# Fitting a nanobody to bacterial acylphosphatase

How does a protein grip a surface made largely of positive charges and exposed backbone? This site on bacterial acylphosphatase poses that problem, since polar groups that give up water on binding need well-placed partners in return.

Target sequence: MIAKHLILSGRVQGVGFRDWMVTRARRLALAGWVRNRADGTLEALVAGDAPAVEELLRACRRGPPLADVTDIVETFAEPPAEPGFVKRATG

Starting nanobody (VHH) sequence: QVQLQESGGGLVQAGGSLRLSCAASGSTLSLYNVGWYRQAPGKQRELVAVILRGGPLYADSVKGRFTISRDNAKNTVYLQMDSLRPEDTAVYYCNADDGSRSDGDYWGQGTQVTVSS

This is the structural model for those sequences.
């Protein structure tokens, strides 16, 4: 069990990235959340089995078709308080 | 709280044109990232066109044929679809995306576009 906090930069908002991530995270049995940030970045907390977290991270470098991810900052984090993977309000 | 209503779908022959409309009530669409998605039977819903701060973006499959536009006075977003092909057949959905709220995205009910050969 690991947890990663992610900040994605580039063209990551308005292109369906949050829904794309929710679908994949749930398929991988990951917990956490994803949200837009006011500064134009996408923020996520992703927690679960280490190979599954790494698979999601690898997929996020591509994202949905109209996304253009230029950078991902990842750090180890505390796991989320609740199970499941959901969208959150812009932070 | 935002309600979206698509219209303008229908049956059209290949090479023809349709204009879809997405009219909103309950809030101003200019506050949102507004996009058109489509879903063909047995396929995942895909983003076709979106209006972002830097301007419109289009999926490669529709560039040069589809144009997204906004009329703020009518609180409406349009998708002009020209040179239609049978593979454009799908249900088209309008989406208003505002991540400032915890209740998620707003979607219309969809409008069917059928392109016959």
């Amino acid at each position: 069990m690991i947890a990663k906090h992610l900040i994605l930069s580039g063209r990551v908002q308005g292109v369906g990235f949050r829904d794309w991530m929710v679908t994949r995270a749930r398929r991988l049995a990951l917990a956490g959340w994803v949200r837009n940030r006011a500064d134009g970045t996408l923020e996520a907390l992703v927690a679960g089995d280490a190979p599954a977290v790494e698979e999601l991270l690898r997929a996020c470098r591509r994202g949905p078709p109209l996304a253009d991810v230029t950078d991902i900052v990842e750090t180890f984090a505390e796991p989320p308080a609740e199970p499941g993977f959901v969208k959150r309000a812009t932070g | 709280q935002v309600q979206l209503q698509e219209s303008g779908g229908g049956l059209v022959q290949a090479g023809g044109s349709l204009r879809l409309s997405c009219a909103a009530s309950g809030s101003t669409l200019s506050l949102y990232n507004v996009g058109w998605y489509r879903q063909a039977p047995g396929k995942q819903r895909e983003l076709v066109a979106v209006i972002l701060r830097g301007g419109p973006l289009y999926a490669d499959s529709v560039k040069g044929r589809f144009t997204i536009s906004r009329d703020n006075a009518k609180n409406t977003v349009y998708l002009q679809m020209d040179s239609l092909r049978p593979e454009d057949t799908a249900v088209y959905y309008c989406n208003a995306d505002d991540g400032s709220r915890s209740d998620g995205d707003y979607w219309g009910q969809g409008t069917q576009v059928t392109v016959s050969s």

All structures and binding outcomes here come from computation, not measurement. Numbering runs sequentially along each chain, without an antibody scheme. Mutated residues belong to the nanobody, and the residues they contact belong to the target. Each design is built on, and compared with, the best design so far.

## Leu52Phe and Ser100Leu

Q: In CDR2, Leu52 rests against Arg11 and Gly14, while Ser100 in CDR3 grazes Thr90. What do Leu52Phe and Ser100Leu do?

A: The modelled interaction gets much weaker. No reliable binding arrangement emerges, so crowding by the larger side chains is only a guess.

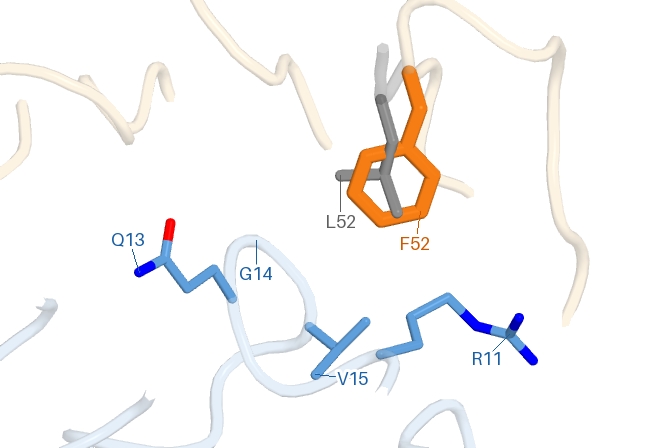
Leu52Phe near Arg11 and Gly14, with the old side chain gray, the new one orange and target residues blue. Dashes in these pictures mark polar contacts in a single prediction; the discussion ignores those that don't recur across predictions.

## Leu52Ile and Tyr58Asn

Q: Leu52 meets Arg11 and Gly14, and Tyr58 in CDR2 just reaches Leu66. How do Leu52Ile and Tyr58Asn fare?

A: The calculation disfavors them. Both positions keep their partners, so the contacts do not explain the loss.

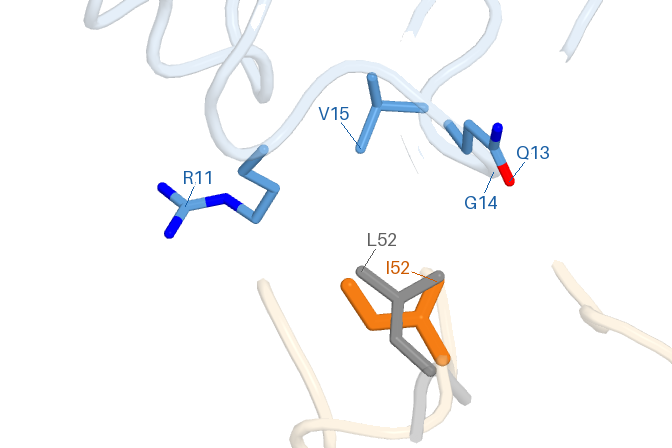
Leu52Ile beside Arg11, Gln13, Gly14 and Val15.

## Asn33Asp and Tyr58Gly

Q: Asn33 in CDR1 lies against Gly14, and Tyr58 brushes Leu66. Does this basic site suit Asn33Asp with Tyr58Gly?

A: The pair is predicted to impair binding. Neither new residue holds a contact, and the nanobody shifts, gaining salt bridges elsewhere but losing its packing against Arg11 and Leu66. A charge beside Gly14 may be poorly compensated.

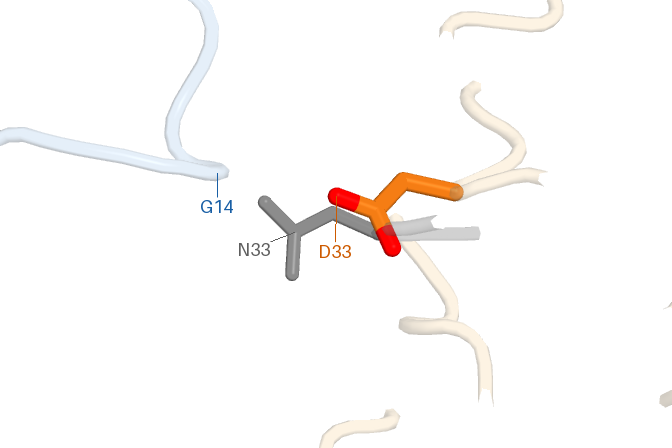
Asn33Asp and the target's Gly14.

## Leu52Ser, Asp97Tyr and Asp105Leu

Q: Leu52 covers Arg11 and Gly14. In CDR3, Asp97 forms a salt bridge with Arg18, and Asp105 with Arg18 and Lys87. What follows from Leu52Ser, Asp97Tyr and Asp105Leu?

A: Predicted binding falls sharply, with no dependable placement. Removing both carboxylates plausibly leaves the target's positive charges without partners.

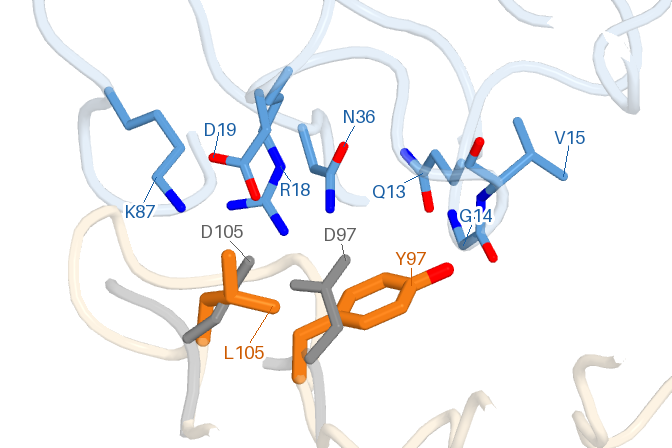
Asp97Tyr and Asp105Leu laid onto the earlier pose, with Arg18 and Lys87.

## Tyr58Ile, Arg101Trp and Gly104Leu

Q: Tyr58 skims Leu66. In CDR3, Arg101 skims Ala89 and Gly104 has no steady partner. What about Tyr58Ile, Arg101Trp and Gly104Leu?

A: They are strongly disfavored by the calculation, which cannot place the nanobody convincingly. Hydrophobic bulk may suit this polar region poorly.

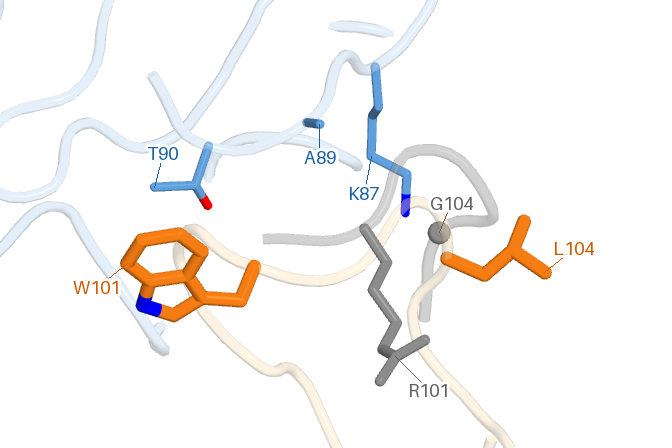
Arg101Trp and Gly104Leu laid onto the earlier pose, near Lys87, Ala89 and Thr90.

## Leu57Tyr and Ser102Trp

Q: Leu57 in CDR2 leans on Arg11, and Ser102 in CDR3 grazes Ala89. Aromatic rings can stack on arginine, so how do Leu57Tyr and Ser102Trp perform?

A: The modelled interaction weakens greatly. The binding geometry is uncertain, and either ring could be too large.

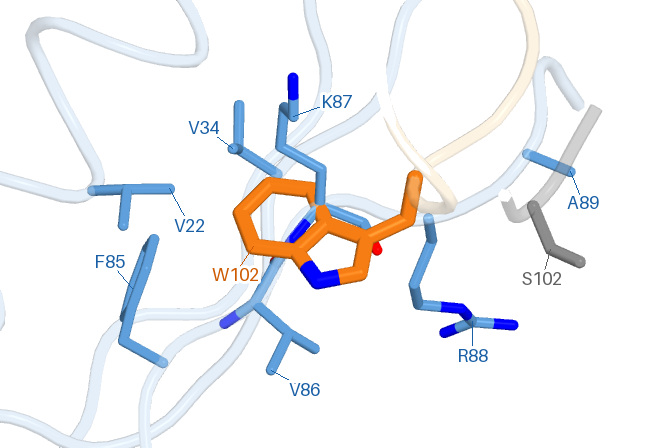
Ser102Trp laid onto the earlier pose, with Lys87, Arg88 and Ala89.

## Val50Ala, Leu57Phe and Asp105Glu

Q: Val50 in CDR2 brushes Gly14, Leu57 meets Arg11, and Asp105 pairs with Arg18 and Lys87. Val50Ala, Leu57Phe and Asp105Glu preserve charge. What happens?

A: They are predicted to impair binding severely, leaving no trustworthy pose. Side-chain size evidently can matter even at constant charge.

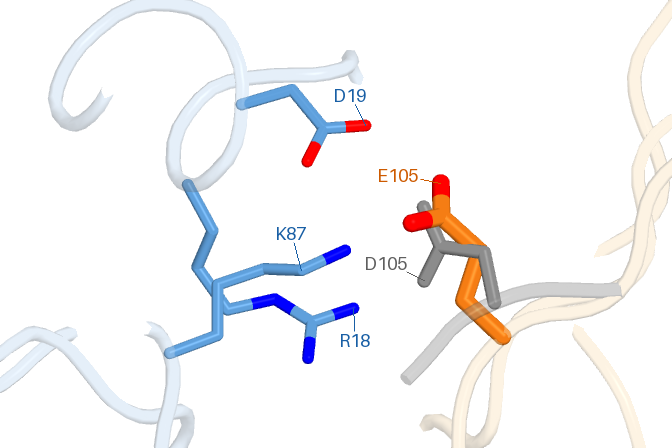
Asp105Glu laid onto the earlier pose, near Arg18, Asp19 and Lys87.

## Asp97Glu, Gly99Gln and Ser102Thr

Q: Asp97 pairs with Arg18, Gly99 hydrogen-bonds to Thr90 through its backbone, and Ser102 grazes Ala89. What comes of Asp97Glu, Gly99Gln and Ser102Thr?

A: The modelled interaction gets stronger, and all three are carried forward. Glu97 keeps the salt bridge, packs against Arg18, and hydrogen-bonds to Asn36 and the Gly14 backbone. Gln99 loses the Thr90 bonds, and Thr102 makes only light contact. Glutamate's extra reach is a likely contributor, though it is not tested alone.

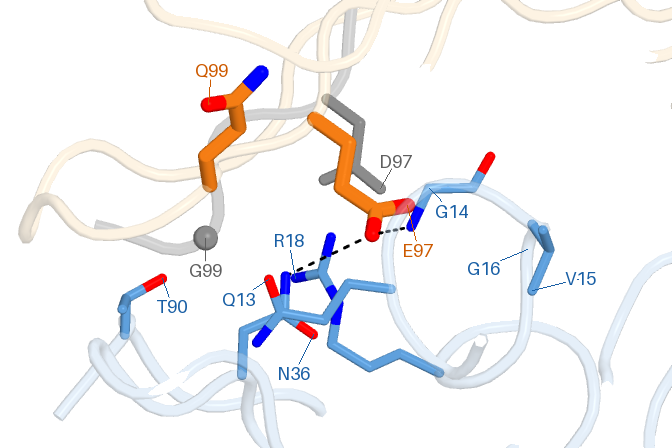
Asp97Glu and Gly99Gln with Gly14, Arg18, Asn36 and Thr90.

## Leu57Pro and Ser100Gly

Q: Leu57 rests on Arg11, and Ser100 now brushes Ala38 and Thr90. What is the effect of Leu57Pro and Ser100Gly?

A: The calculation favors them, making this the best design so far. Pro57 retains Arg11, and Gly100 lightly touches Asn36 and Arg37 as well. The nanobody's Val50 takes over from Leu52 against Gly14. Proline may steady CDR2 while glycine lets CDR3 settle closer.

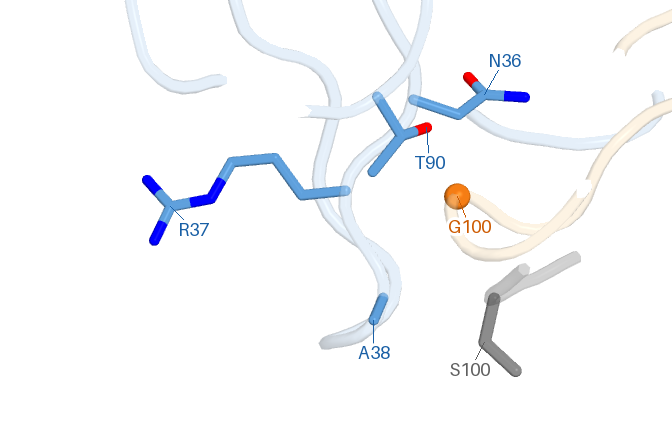
Ser100Gly beside Asn36, Arg37, Ala38 and Thr90.

## Gly100Ser and Arg101Gly

Q: Gly100 skims Asn36, Arg37, Ala38 and Thr90, and Arg101 lies against Ala38. What if Gly100Ser and Arg101Gly move the glycine along?

A: Predicted binding drops steeply. Ser100 only grazes Thr90, and Gly101 loses Ala38, suggesting that the loop fits less closely.

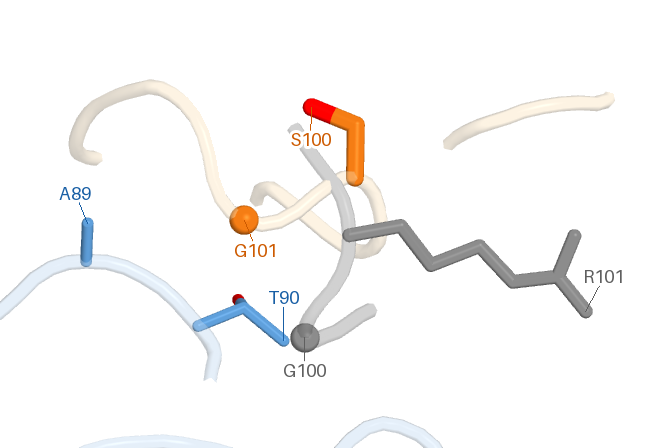
Gly100Ser and Arg101Gly near Ala89 and Thr90, with the old binder laid onto the new pose.

## Leu52Phe and Gly100Thr

Q: Leu52 contacts Arg11, and Gly100 lies lightly along Asn36 to Ala38 and Thr90. How are Leu52Phe and Gly100Thr received?

A: The calculation heavily disfavors them and settles on no clear pose. As in the first design, both positions grow, so either could be responsible.

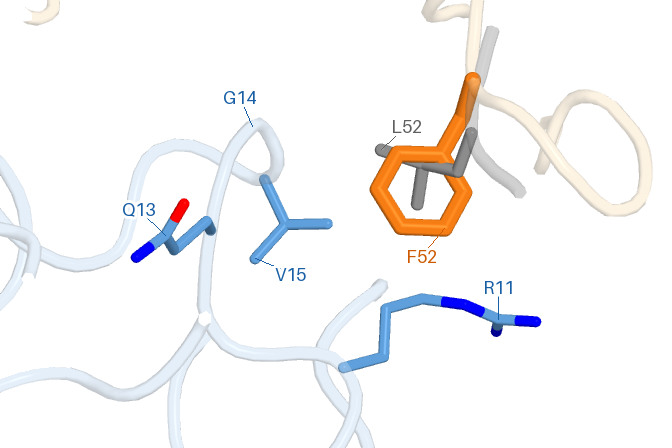
Leu52Phe next to Arg11, Gln13, Gly14 and Val15.

## Asp103Asn and Gly104Glu

Q: Neither Asp103 nor Gly104 in CDR3 has a steady partner. Do Asp103Asn and Gly104Glu matter?

A: They are predicted to improve binding greatly, and both are kept. Asn103 packs against Arg35, Asn36 and Ala89. It hydrogen-bonds to Thr90 and the Asn36 backbone, and through its own backbone to Arg18. Glu104 finds no partner, while the nanobody's Glu97 and Thr102 gain bonds to the backbones of Gly16 and Thr90, respectively. Unlike a carboxylate, an amide can donate hydrogen bonds, which may let the loop tuck in.

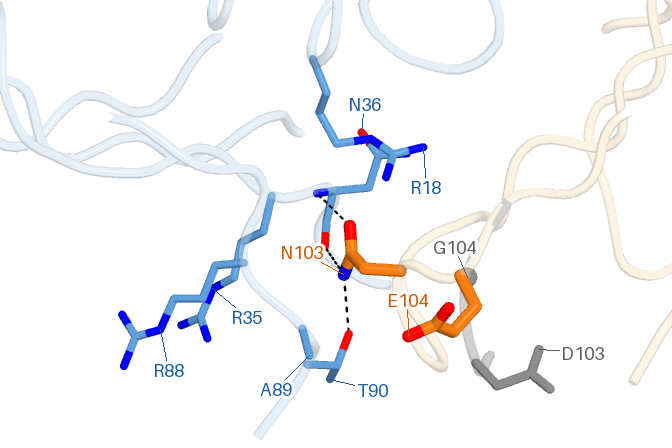
Asp103Asn and Gly104Glu with Arg18, Asn36 and Thr90, the old binder laid onto the new pose.

## Glu97Asp and Gly100Ser

Q: Glu97 engages Gly14, Gly16, Arg18 and Asn36, and Gly100's backbone now bonds to Thr90. What do the reversions Glu97Asp and Gly100Ser do?

A: The modelled interaction becomes far weaker. Ser100 keeps its bond, but Asp97 misses Gly16, and the nanobody's Asp105 loses Arg18. A shorter acid may be unable to hold this network together, though serine could also contribute.

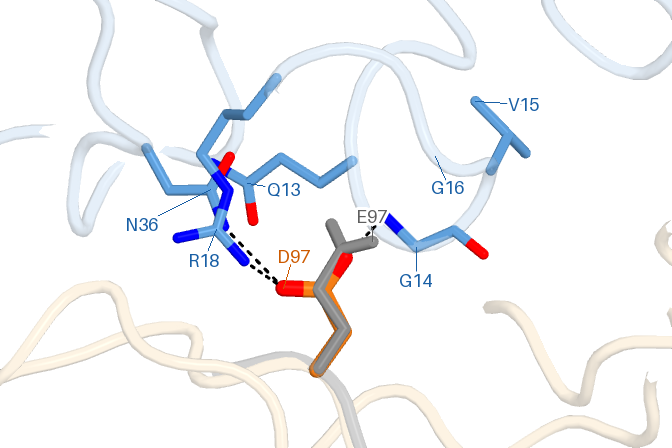
Glu97Asp among Gly14, Gly16, Arg18 and Asn36.

## Arg101His, Asn103Gln and Asp105Glu

Q: Arg101's backbone bonds to Thr90, Asn103 to Arg18, Asn36 and Thr90, and Asp105 pairs with Arg18 and Lys87. What about Arg101His, Asn103Gln and Asp105Glu?

A: They are strongly disfavored by the calculation. His101 keeps its bond, but Gln103 loses its hydrogen bond to Thr90 despite packing more widely. Glu105 loses Arg18 and approaches the negative Asp19. The longer side chains probably overshoot.

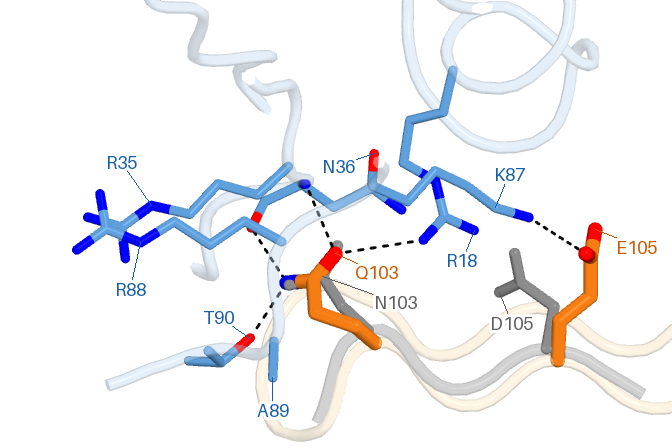
Asn103Gln and Asp105Glu with Arg18, Asn36, Lys87 and Thr90.

## Pro57Leu and Asn103Asp

Q: Pro57 now touches Arg11 and Leu66, and Asn103 nestles among Arg35, Asn36 and Ala89. How do Pro57Leu and Asn103Asp compare?

A: A large loss of binding is predicted. Leu57 gives up Leu66, and Asp103 again has no steady contact. This supports a role for the amide, although Glu104 is the only other residue shown here not to suffice for holding position 103 in place.

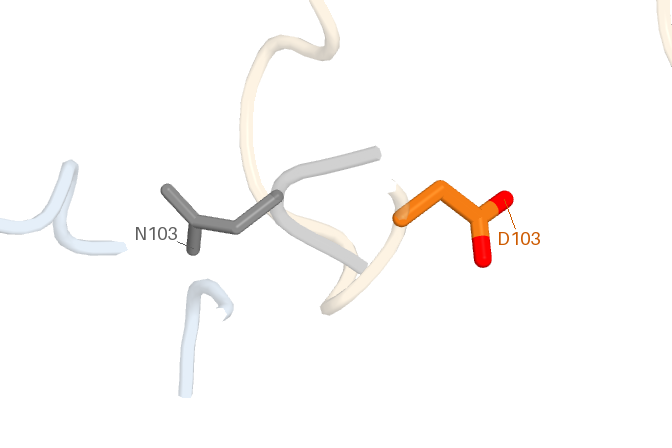
Asn103Asp with the old binder laid onto the new pose and no target residue close enough to draw.

## Asn33Leu, Pro57Arg and Asp105Ser

Q: Asn33 meets Gly14, Pro57 meets Arg11 and Leu66, and Asp105 bridges Arg18 and Lys87. Where do Asn33Leu, Pro57Arg and Asp105Ser lead?

A: To a much weaker modelled interaction, with no credible pose. Serine cannot form salt bridges, and Arg57 may be repelled by Arg11.

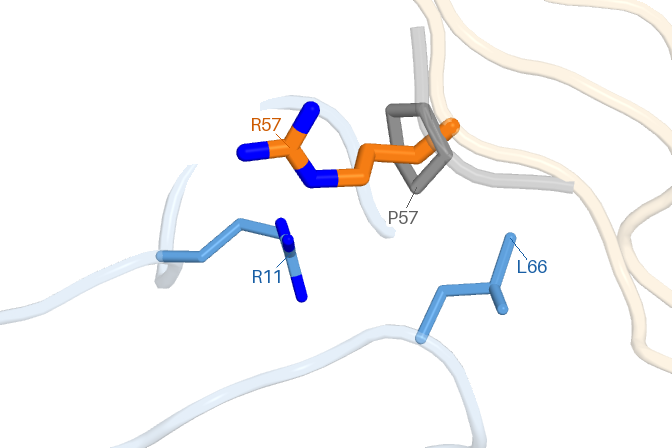
Pro57Arg laid onto the earlier pose, near Arg11 and Leu66.

## Val50His, Pro57Leu and Asp105Gln

Q: Val50 sits against Gly14, Pro57 against Arg11 and Leu66, and Asp105 by Arg18 and Lys87. What do Val50His, Pro57Leu and Asp105Gln bring?

A: They are predicted to impair binding badly. The nanobody binds differently in the model, with His50 and Gln105 on Pro65 and Leu57 on Asp19. Lost charge pairing and added bulk may both dislodge it.

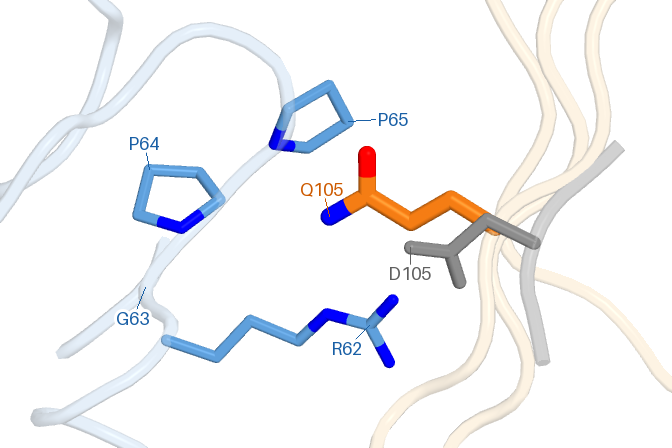
Asp105Gln near Gly63, Pro64 and Pro65, with the old binder laid onto the new pose.

## Tyr58Phe and Arg101Lys

Q: Tyr58 grazes Leu66, and Arg101 bonds to Thr90 through its backbone. How do the conservative Tyr58Phe and Arg101Lys fare?

A: The calculation disfavors them sharply and finds no reliable arrangement. The original contacts offer no explanation for so large a loss.

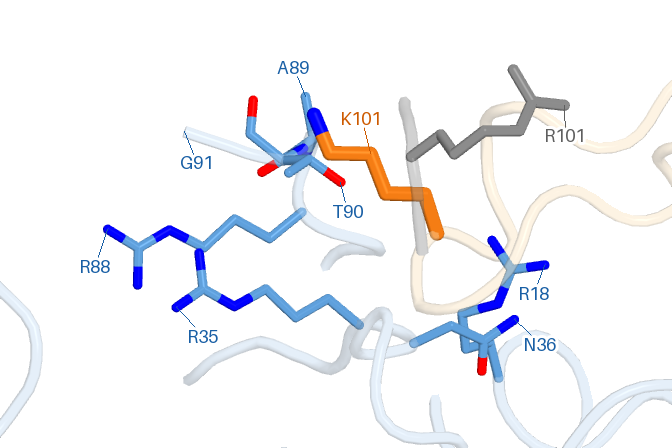
Arg101Lys laid onto the earlier pose, with Arg35, Ala89 and Thr90.

## Asn33Phe and Asn103Arg

Q: Asn33 touches Gly14, and Asn103 bonds to Arg18, Asn36 and Thr90. What results from Asn33Phe and Asn103Arg?

A: The modelled interaction gets considerably weaker. Phe33 adds contact with Gln13, but Arg103 loses those hydrogen bonds and merely rests on Arg88 and Ala89. A long cation probably fits poorly among the target's arginines.

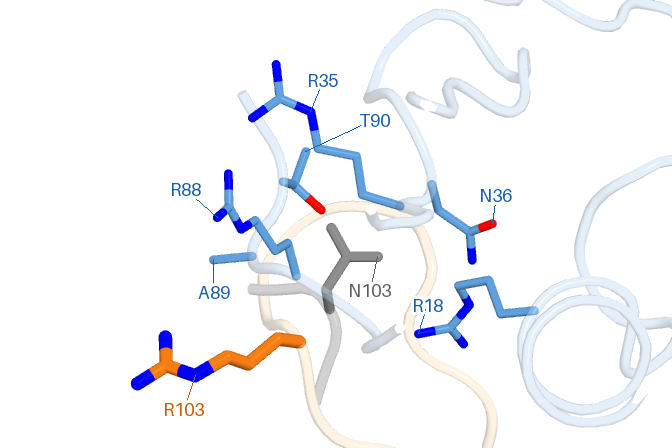
Asn103Arg with Arg18, Asn36, Arg88 and Ala89.

## What this target wants

The best design overall carries Leu57Pro, Asp97Glu, Gly99Gln, Ser100Gly, Ser102Thr, Asp103Asn and Gly104Glu. It is predicted to bind far better than the start, with a confidently modelled interface.

Final sequence: QVQLQESGGGLVQAGGSLRLSCAASGSTLSLYNVGWYRQAPGKQRELVAVILRGGPPYADSVKGRFTISRDNAKNTVYLQMDSLRPEDTAVYYCNAEDQGRTNEDYWGQGTQVTVSS

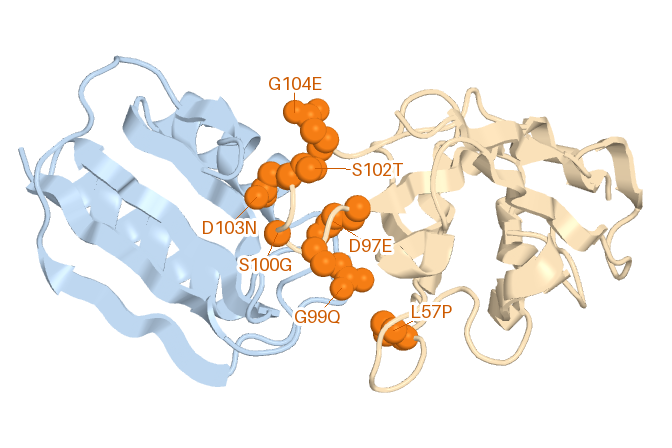
The final complex, target pale blue and binder pale orange, with side chains that differ from the start as orange spheres.

Since mutations always come in groups, individual preferences remain inferences. The predictions favor a CDR3 with precisely sized polar side chains. Glu97 reaches Arg18, Asn36 and the backbone of Gly14 and Gly16, and the shorter Asp105 pairs with Arg18 and Lys87. Neutral Asn103 links Arg18, Asn36 and Thr90. With glycine at 100, the backbone of binder residues 100 to 102 also holds Thr90.

Elsewhere they favor compact packing: Asn33 and Val50 on Gly14, Leu52 and Pro57 on Arg11, and framework Leu47 on Val15 and Leu66. The calculations disfavor designs that put aromatic rings at 52 or 57, place a charge at 103, replace Asp105, or alter Tyr58 or Arg101.